Designing a nanobody against an Acetobacteraceae phosphoesterase domain

The target, a calcineurin-like phosphoesterase domain-containing protein from Acetobacteraceae: MSENSSFARLIAGRPVRVVGDVHGDIAAFRHATATDRFIVQLGDLVDYGPDSVGALRLMASVIEERRGVFVLGNHDRKLGRALLGRKLRRDPVVEATLAQITRPENADVLDMVVPMLSAAPTWLRLGRRVFVHGAFHTRMLVEDAPGGLDGVTPVLSRAMFGEVVGRTQADGYPERRLNWVDHIPAGYTVYCGHDRRSTDGRPWVKHGRNGGTAVFVDTGAGKGGHLAWIDLPAEDPDTPDYPAPEPYFDHGSPRDSHGAAPQGF

The starting binder, a 118-residue nanobody: QVQLVESGGGLVQAGGSLRLSCAASRSVGFGYFMGWYRQAPGKQRELVADISYSGNANYADSVKGRFTIARDNAKNTAYLQMNSLKPEDTAVYYCNAYAVPGRRNELWGQGTQVTVSS

Here is the predicted structure of the unmutated complex.
């Protein structure tokens, strides 16, 4: 079966918690994972924040307990490729994470990280829900997600990096196109991280021309913002998370933001 | 290419025990669940038990308390201890290994027959 049948089986009809980028914010990540909901973490477990190794350990325990999964983020991919010996441009952020993970006290984490990152899907779908780190591509509805540590395709690049243009915004962040939101089919919702739209723990919702919806769950954890998550009911094909929009749906999410309480960041 | 080889099946009287083994030809590391499915004639294949790399086990309700799954990562082997066997346990038992979550790399053994006589 070419669909995500083992994903649906793991979820076993449970309600879902979607968790945005973590970037080593272990205190917030512990709060996010303290739930009976099945966890779908949207990638970028590592880099920047105080405890990338702890974030990897916690995600591994969530997987081992059958309580959740994650999709591969671009920082996770870069770490995995570095550990595989791939030639990479020098990057002090990844080098700091490598220095921590290779300490002797972290040998257990080092042994499991490449297998764990290799096994992580680059996107997931469950009914009308799509989970991806960067951005949506229509082929994600029909193709199996490849592993993220090998090869490069346009769809993989979309999954990892979003729809990037060559301009830098005034805040120093790369400008990203959101044209992909208009290609989400009616009744489908894409949950993504990577593209930080706020830092206050409140996810950002955008409706597309074709009646689909994107929910941006990265609010800057580990980078001076907050870790955000969204709690979803068990998937129901008759009840989309965001019904086909009315022309004037310009308010926030119809679902409450449940980001971690501010952690003094 | 990883291959899974089952052993330990056979004929046993009701109330008896069998131990199945599933050896992987190469390391099956973190991110893989190893486990057992069974298929009786005319029925769909069903999960019996699976186990994570660290030993977190899951069982079908029909076998809880009678079957125990274990994993020896040094030997790349999973074991299914089947106690208090019943005639309805009669099936072909298939070893399985799969990555978490649903991607390619699902592996199946060729199966071993377990027959429980009444």
């Amino acid at each position: 079966m070419s669909e995500n049948s083992s994903f649906a089986r793991l979820i076993a009809g449970r309600p879902v918690r979607v968790v945005g980028d973590v970037h080593g914010d272990i205190a917030a990540f512990r709060h996010a994972t303290a739930t009976d909901r099945f966890i779908v973490q949207l990638g970028d477990l590592v880099d920047y924040g105080p405890d990338s190794v702890g974030a990897l350990r916690l995600m591994a325990s969530v997987i081992e307990e059958r309580r959740g999964v994650f999709v591969l983020g671009n920082h996770d991919r870069k770490l995995g490729r570095a550990l595989l010996g791939r030639k990479l441009r020098r990057d002090p952020v990844v080098e700091a994470t490598l220095a921590q993970i290779t300490r002797p006290e972290n040998a257990d984490v080092l042994d499991m990280v490449v297998p764990m990152l290799s096994a992580a899907p680059t996107w997931l779908r469950l009914g009308r829900r799509v989970f991806v780190h960067g951005a949506f591509h229509t082929r994600m509805l029909v193709e199996d997600a490849p592993g993220g540590l090998d090869g490069v395709t346009p769809v993989l690049s979309r999954a990892m990096f979003g729809e990037v243009v060559g301009r830098t915004q005034a805040d120093g962040y790369p400008e990203r196109r959101l044209n992909w939101v208009d290609h989400i089919p009616a009744g489908y919702t894409v949950y993504c991280g990577h593209d930080r739209r706020s830092t206050d723990g409140r996810p950002w919702v955008k409706h597309g021309r074709n009646g689909g919806t994107a929910v941006f769950v990265d609010t800057g954890a580990g980078k001076g913002g907050h870790l955000a998550w969204i709690d979803l009911p068990a998937e129901d094909p008759d009840t989309p998370d965001y019904p086909a929009p009315e022309p004037y749906f310009d308010h926030g999410s119809p679902r409450d933001s449940h980001g971690a309480a501010p952690q003094g960041f | 290419q990883v291959q899974l080889v089952e052993s330990g099946g056979g004929l046993v009287q009701a109330g008896g025990s069998l131990r199945l083994s599933c050896a992987a030809s190469r390391s099956v590391g973190f991110g893989y669940f190893m486990g057992w499915y069974r298929q009786a004639p005319g029925k769909q294949r069903e999960l019996v038990a699976d186990i994570s790399y660290s030993g977190n086990a899951n069982y079908a309700d029909s076998v809880k308390g009678r079957f125990t799954i274990a994993r020896d990562n040094a030997k790349n082997t999973a074991y299914l201890q089947m106690n208090s066997l019943k005639p309805e346990d009669t099936a072909v038992y298939y070893c399985n290994a799969y990555a978490v979550p649903g991607r390619r790399n699902e592996l199946w053994g060729q199966g071993t027959q377990v027959t429980v006589s009444s």

Residues are numbered sequentially along each chain, with no antibody numbering scheme. All structures and binding effects here come from computation, not experiment.

The site is largely helical. It includes the target's N-terminal stretch around R9 and L10, a segment from A60 to V69 with the charged E64 and R66, and a mostly nonpolar patch at M112, P115, M116 and A119. Each candidate is one mutation of the best design so far, which we call the incumbent.

1. With F33Y, the complex is predicted to be far less stable. The binder's F33, in CDR1, rests against target R66, and once it becomes tyrosine no reliable binding arrangement emerges. The only addition is a hydroxyl, so this spot may have little tolerance for a polar group, though there are no new contacts to check that against.

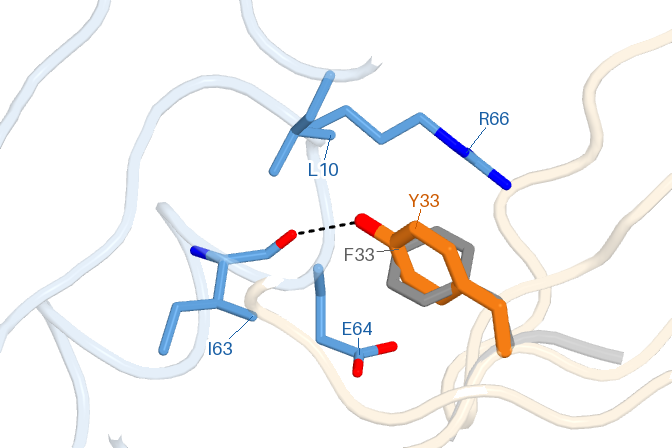
F33Y near target L10, I63, E64 and R66, with the old side chain in gray, the new one in orange and target residues in blue. Each close-up shows one of several predicted models, with close polar atoms joined by dashes; the text follows the consensus of the predictions, so the two can differ.

2. For S54Y in CDR2, the computed verdict is inconsequential. The binder's serine hydrogen-bonds to target E64 through both backbone and side chain. Tyrosine keeps the backbone bond and trades the other for packing against E64, apparently an even exchange. The starting design remains the incumbent.

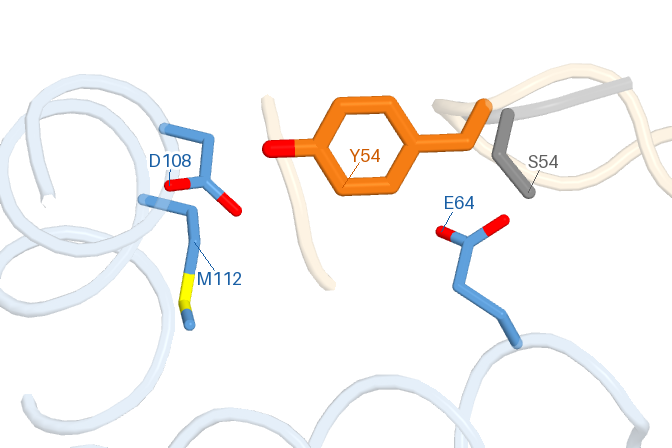
S54Y with target E64, D108 and M112.

3. Given G102N, predicted affinity rises sharply. The glycine, in CDR3, only grazes target N4, S6 and F7, whereas asparagine packs against F7. Elsewhere, binder Y37 gains a hydrogen bond to target S6, binder Y98 settles against that serine, and binder F33 reaches target E64. The new side chain may help seat the nanobody against the target's N-terminal helix. This candidate becomes the incumbent.

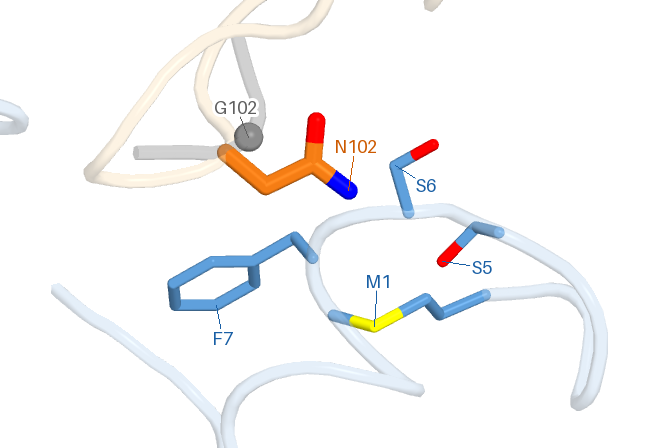
G102N with target M1, S5, S6 and F7.

4. The F30E variant shows far poorer binding in the model. In CDR1, the binder's F30 lies against target A60, I63, E64, M112, P115 and M116, a mostly greasy surface well suited to an aromatic ring. Glutamate yields no dependable pose. Burying a charge there, beside the acidic E64, is probably costly.

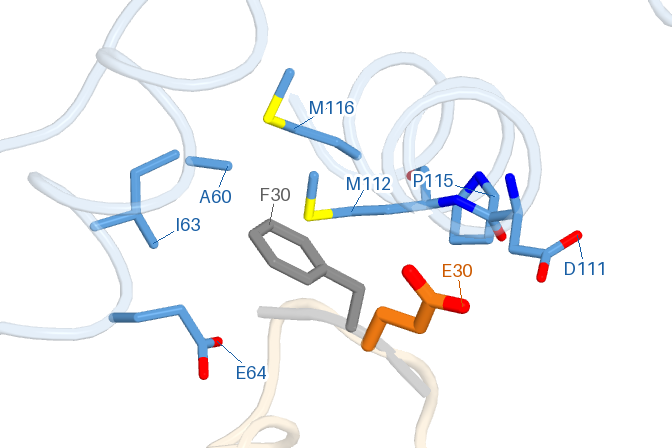
F30E laid onto the incumbent's pose, with target A60, I63, E64, D111, M112, P115 and M116.

5. Judged against the incumbent, F33D greatly diminishes predicted binding. The binder's ring had packed against target E64 and R66, and aspartate forms a salt bridge with R66 instead. But the nanobody shifts. Its CDR3 picks up contacts with target M1, E3 and A119, while its Y37, D50 and S52 lose contacts with target S6, R66 and E64, respectively. Together with F33Y, this suggests the position needs a nonpolar ring, whose loss a salt bridge cannot repay.

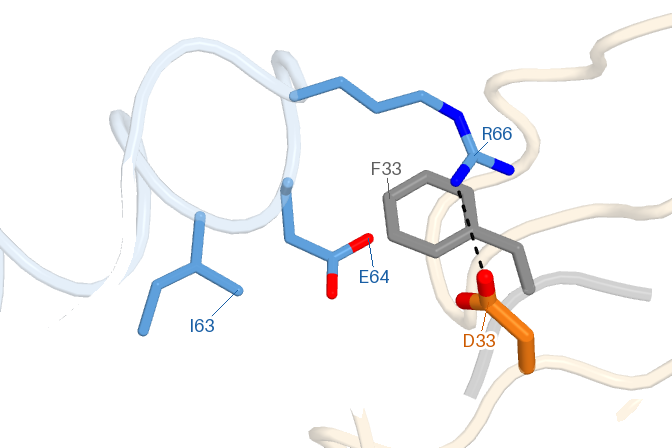
F33D with target I63, E64 and R66.

6. Incorporating P101G is expected to boost affinity. The CDR3 proline sits against target V69 and P121, while glycine merely brushes target F7, P121 and L124. Binder F30 also loses touch with target I63. Less contact does not explain a gain, but glycine's small size and backbone freedom may let the loop lie more comfortably. P101G joins G102N in the incumbent.

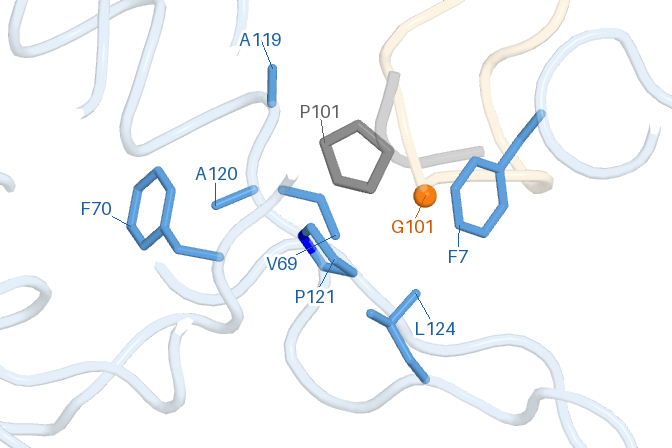
P101G with target F7, V69, F70, A119, A120, P121 and L124.

7. If the binder acquires N56S, the modelled complex is about as stable as before. At this CDR2 position, asparagine and serine both hydrogen-bond to target R66 through backbone and side chain, so either small polar residue seems adequate. Binder R104 adds a hydrogen bond to the backbone of target A145, without evident benefit. N56 stays.

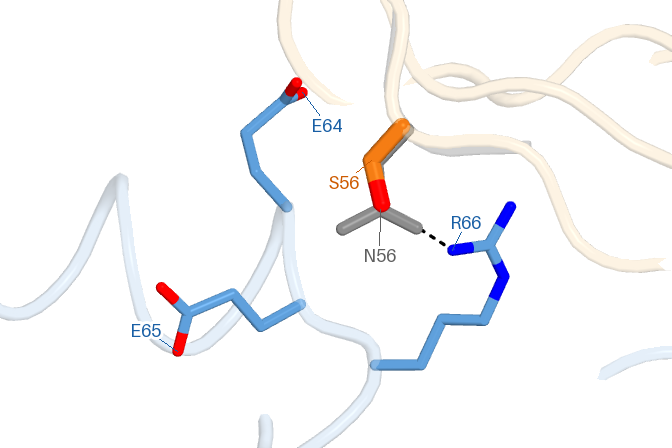
N56S with target E64, E65 and R66.

8. The prediction for S52Q is strongly detrimental. The binder's S52, in CDR2, hydrogen-bonds to target E64 and nestles against it. Glutamine still touches E64 but bonds to the backbone of target I63 instead, and the pose moves. Binder Y53 loses its backbone bond to E64, and binder E106 loses its bond to the backbone of target S6. The longer side chain probably pushes the nanobody out of position.

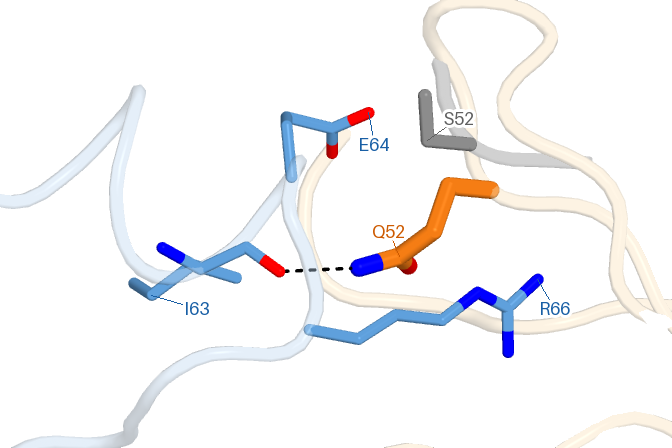
S52Q with target I63, E64 and R66.

9. With G101A, computed affinity decreases. Alanine turns the light touch of the binder's glycine into packing against target F7 and P121, and binder F30 regains target I63. As with proline, more contact accompanies a poorer result. That supports the inference that this loop needs the room or the backbone angles that glycine allows, and G101 stays.

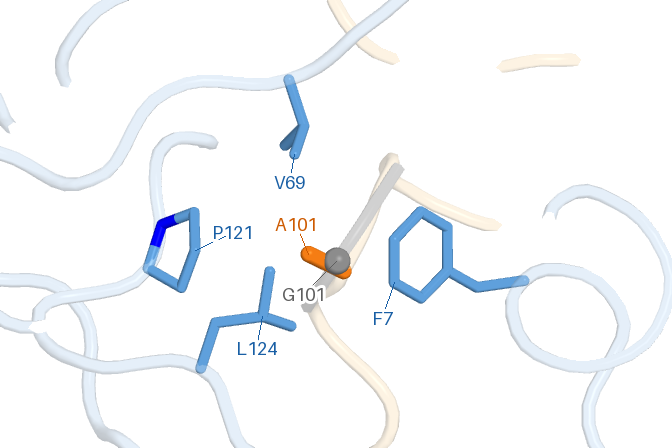
G101A with target F7, V69, P121 and L124.

10. The D50E variant shows essentially unchanged predicted binding. The binder's D50, in CDR2, forms salt bridges with target R9 and R66, plus a backbone hydrogen bond to R66. Glutamate keeps the R66 interactions and packs against it, but lets go of R9. Binder Y37, N96 and E106 lose hydrogen bonds to target S6, while binder G101 gains one, and binder N56 and N58 add packing on target E64 and R66, respectively. The changes seem to cancel, and D50 stays.

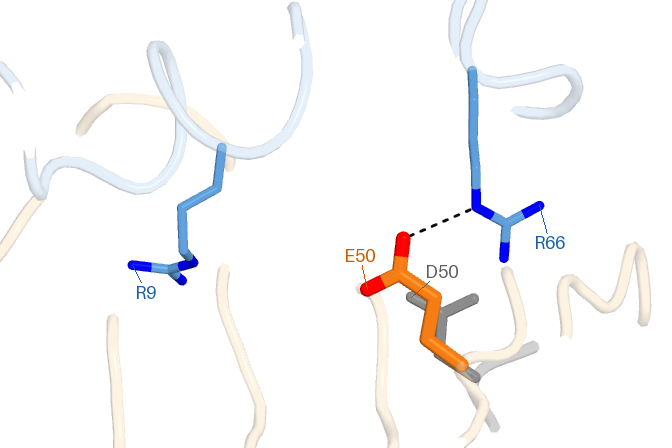
D50E with target R9 and R66.

11. Relative to the incumbent, R104H makes no real difference to modelled binding. The CDR3 arginine skims the target loop at D144, A145 and P146, and histidine lies against D144. This looks like a peripheral contact where either residue will do, so the mutation is not kept.

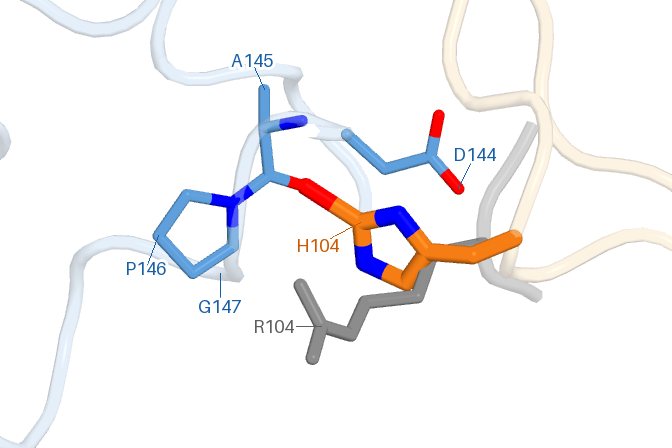
R104H with target D144, A145, P146 and G147.

12. Introducing Y98W is not expected to alter affinity appreciably. The binder's tyrosine, in CDR3, packs against target S6. The larger tryptophan also covers target F7 and L10, and binder R104 comes to rest on target D144. The contacts do not reveal why the extra coverage brings no gain. Y98 stays.

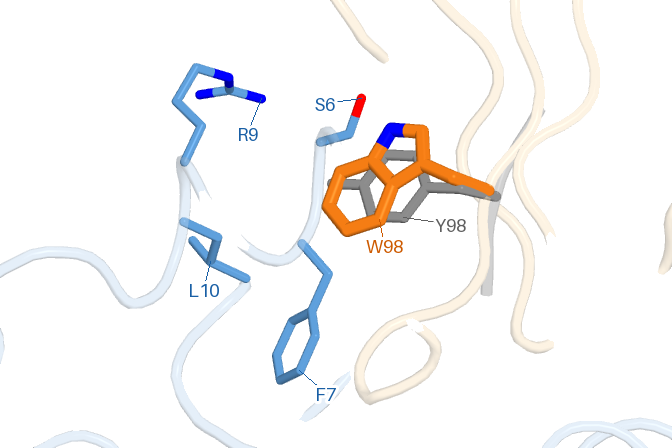
Y98W with target S6, F7, R9 and L10.

13. Once the binder carries D50G, the complex is predicted to be much less stable. Glycine removes the carboxylate that pairs with target R9 and R66, and no convincing pose remains. Since glutamate is tolerated with a bridge to R66 alone, the likely requirement is an acidic side chain that reaches that arginine. Added backbone flexibility could also contribute to the loss.

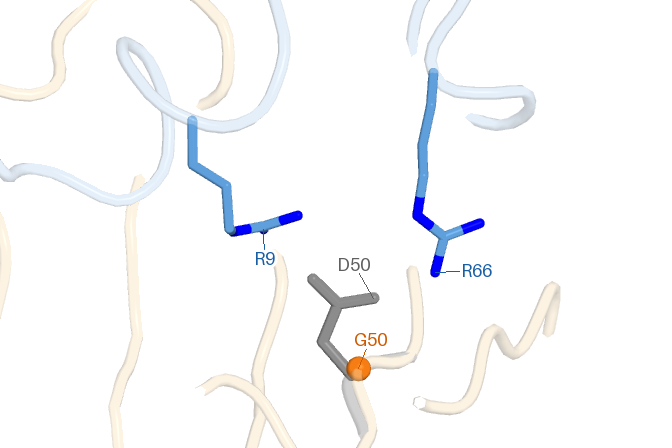
D50G laid onto the incumbent's pose, with target R9 and R66.

14. S54R comes out as beneficial in the calculation. Like tyrosine earlier, arginine keeps the binder's backbone bond to target E64 and replaces serine's side-chain bond with packing. Binder N56 moves its side-chain bonding from target R66 to E64, and binder A99 gains a backbone bond to target N4. Positive charge near the acidic E64 may supply what tyrosine lacked, although no salt bridge appears and tyrosine was tried on an earlier design. S54R enters the incumbent.

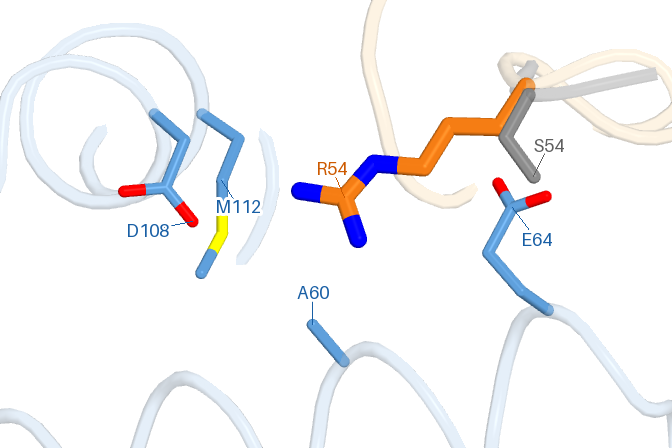
S54R with target A60, E64, D108 and M112.

15. With Y53A, predicted affinity stays about where it is. This CDR2 residue bonds to target E64 through its backbone, which alanine does equally well, so the ring appears dispensable. Binder N102 loses contacts with target E3 and A145 at no clear cost. The incumbent keeps Y53.

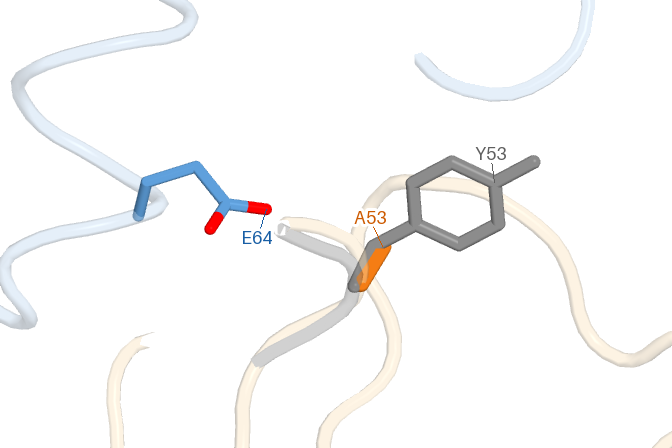
Y53A with target E64.

16. The A57M variant shows much the same computed binding. Alanine and methionine at this CDR2 position both make only glancing contact with target R66. The longer side chain apparently finds nothing more to hold, and it is not kept.

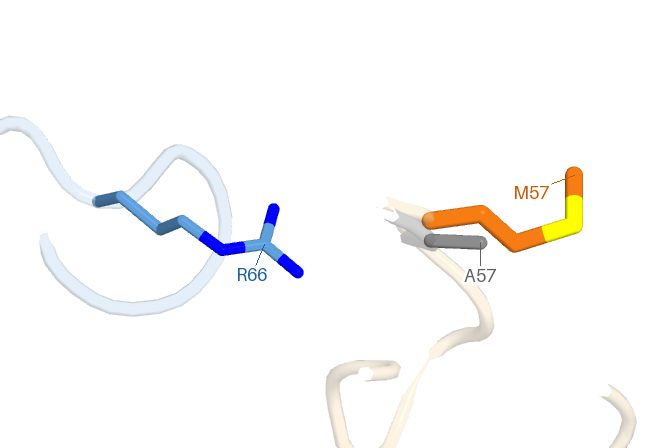
A57M with target R66.

The best design is candidate 14, which carries S54R, P101G and G102N. It is predicted to bind far better than the start, with a confidently modelled interface.

Its sequence: QVQLVESGGGLVQAGGSLRLSCAASRSVGFGYFMGWYRQAPGKQRELVADISYRGNANYADSVKGRFTIARDNAKNTAYLQMNSLKPEDTAVYYCNAYAVGNRRNELWGQGTQVTVSS

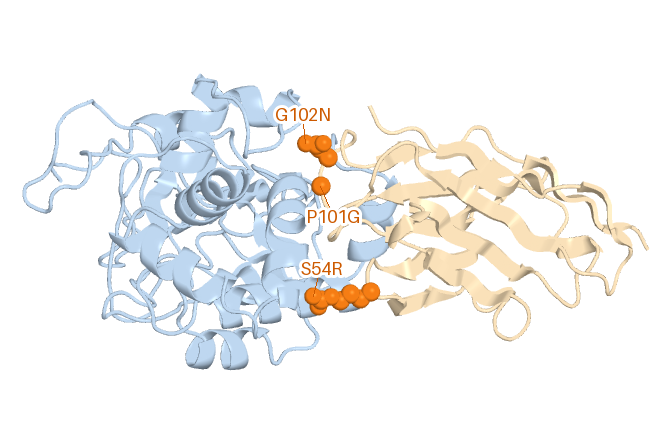
The whole final complex, with the target in pale blue, the binder in pale orange and the side chains that differ from the start as orange spheres.

So what does this target want? The predictions favor nonpolar rings in the binder's CDR1, with F30 on the patch formed by target A60, M112 and M116, and F33 against target R66. They favor an acid at binder position 50, either aspartate or glutamate, to pair with R66. Around target E64, they favor a small serine at binder position 52, backbone hydrogen bonds from 53 and 54, and arginine at 54.

In CDR3, the predictions favor glycine at 101 and asparagine at 102. In the final model, the backbone of these residues bonds to the target's N-terminus at E3 and N4, while N102 also reaches target D144 and A145. Binder Y37, N96 and E106 add hydrogen bonds to target S6, though those positions were never mutated. Binder positions 53, 56, 57, 98 and 104 each tolerate the substitution tried.

The changes to avoid, by these predictions, are a charge at binder position 30, a polar group at 33, loss of the acid at 50, a longer side chain at 52, and even a methyl group at 101. Added contact alone is a poor guide here, because a new salt bridge or extra packing can accompany weaker predicted binding.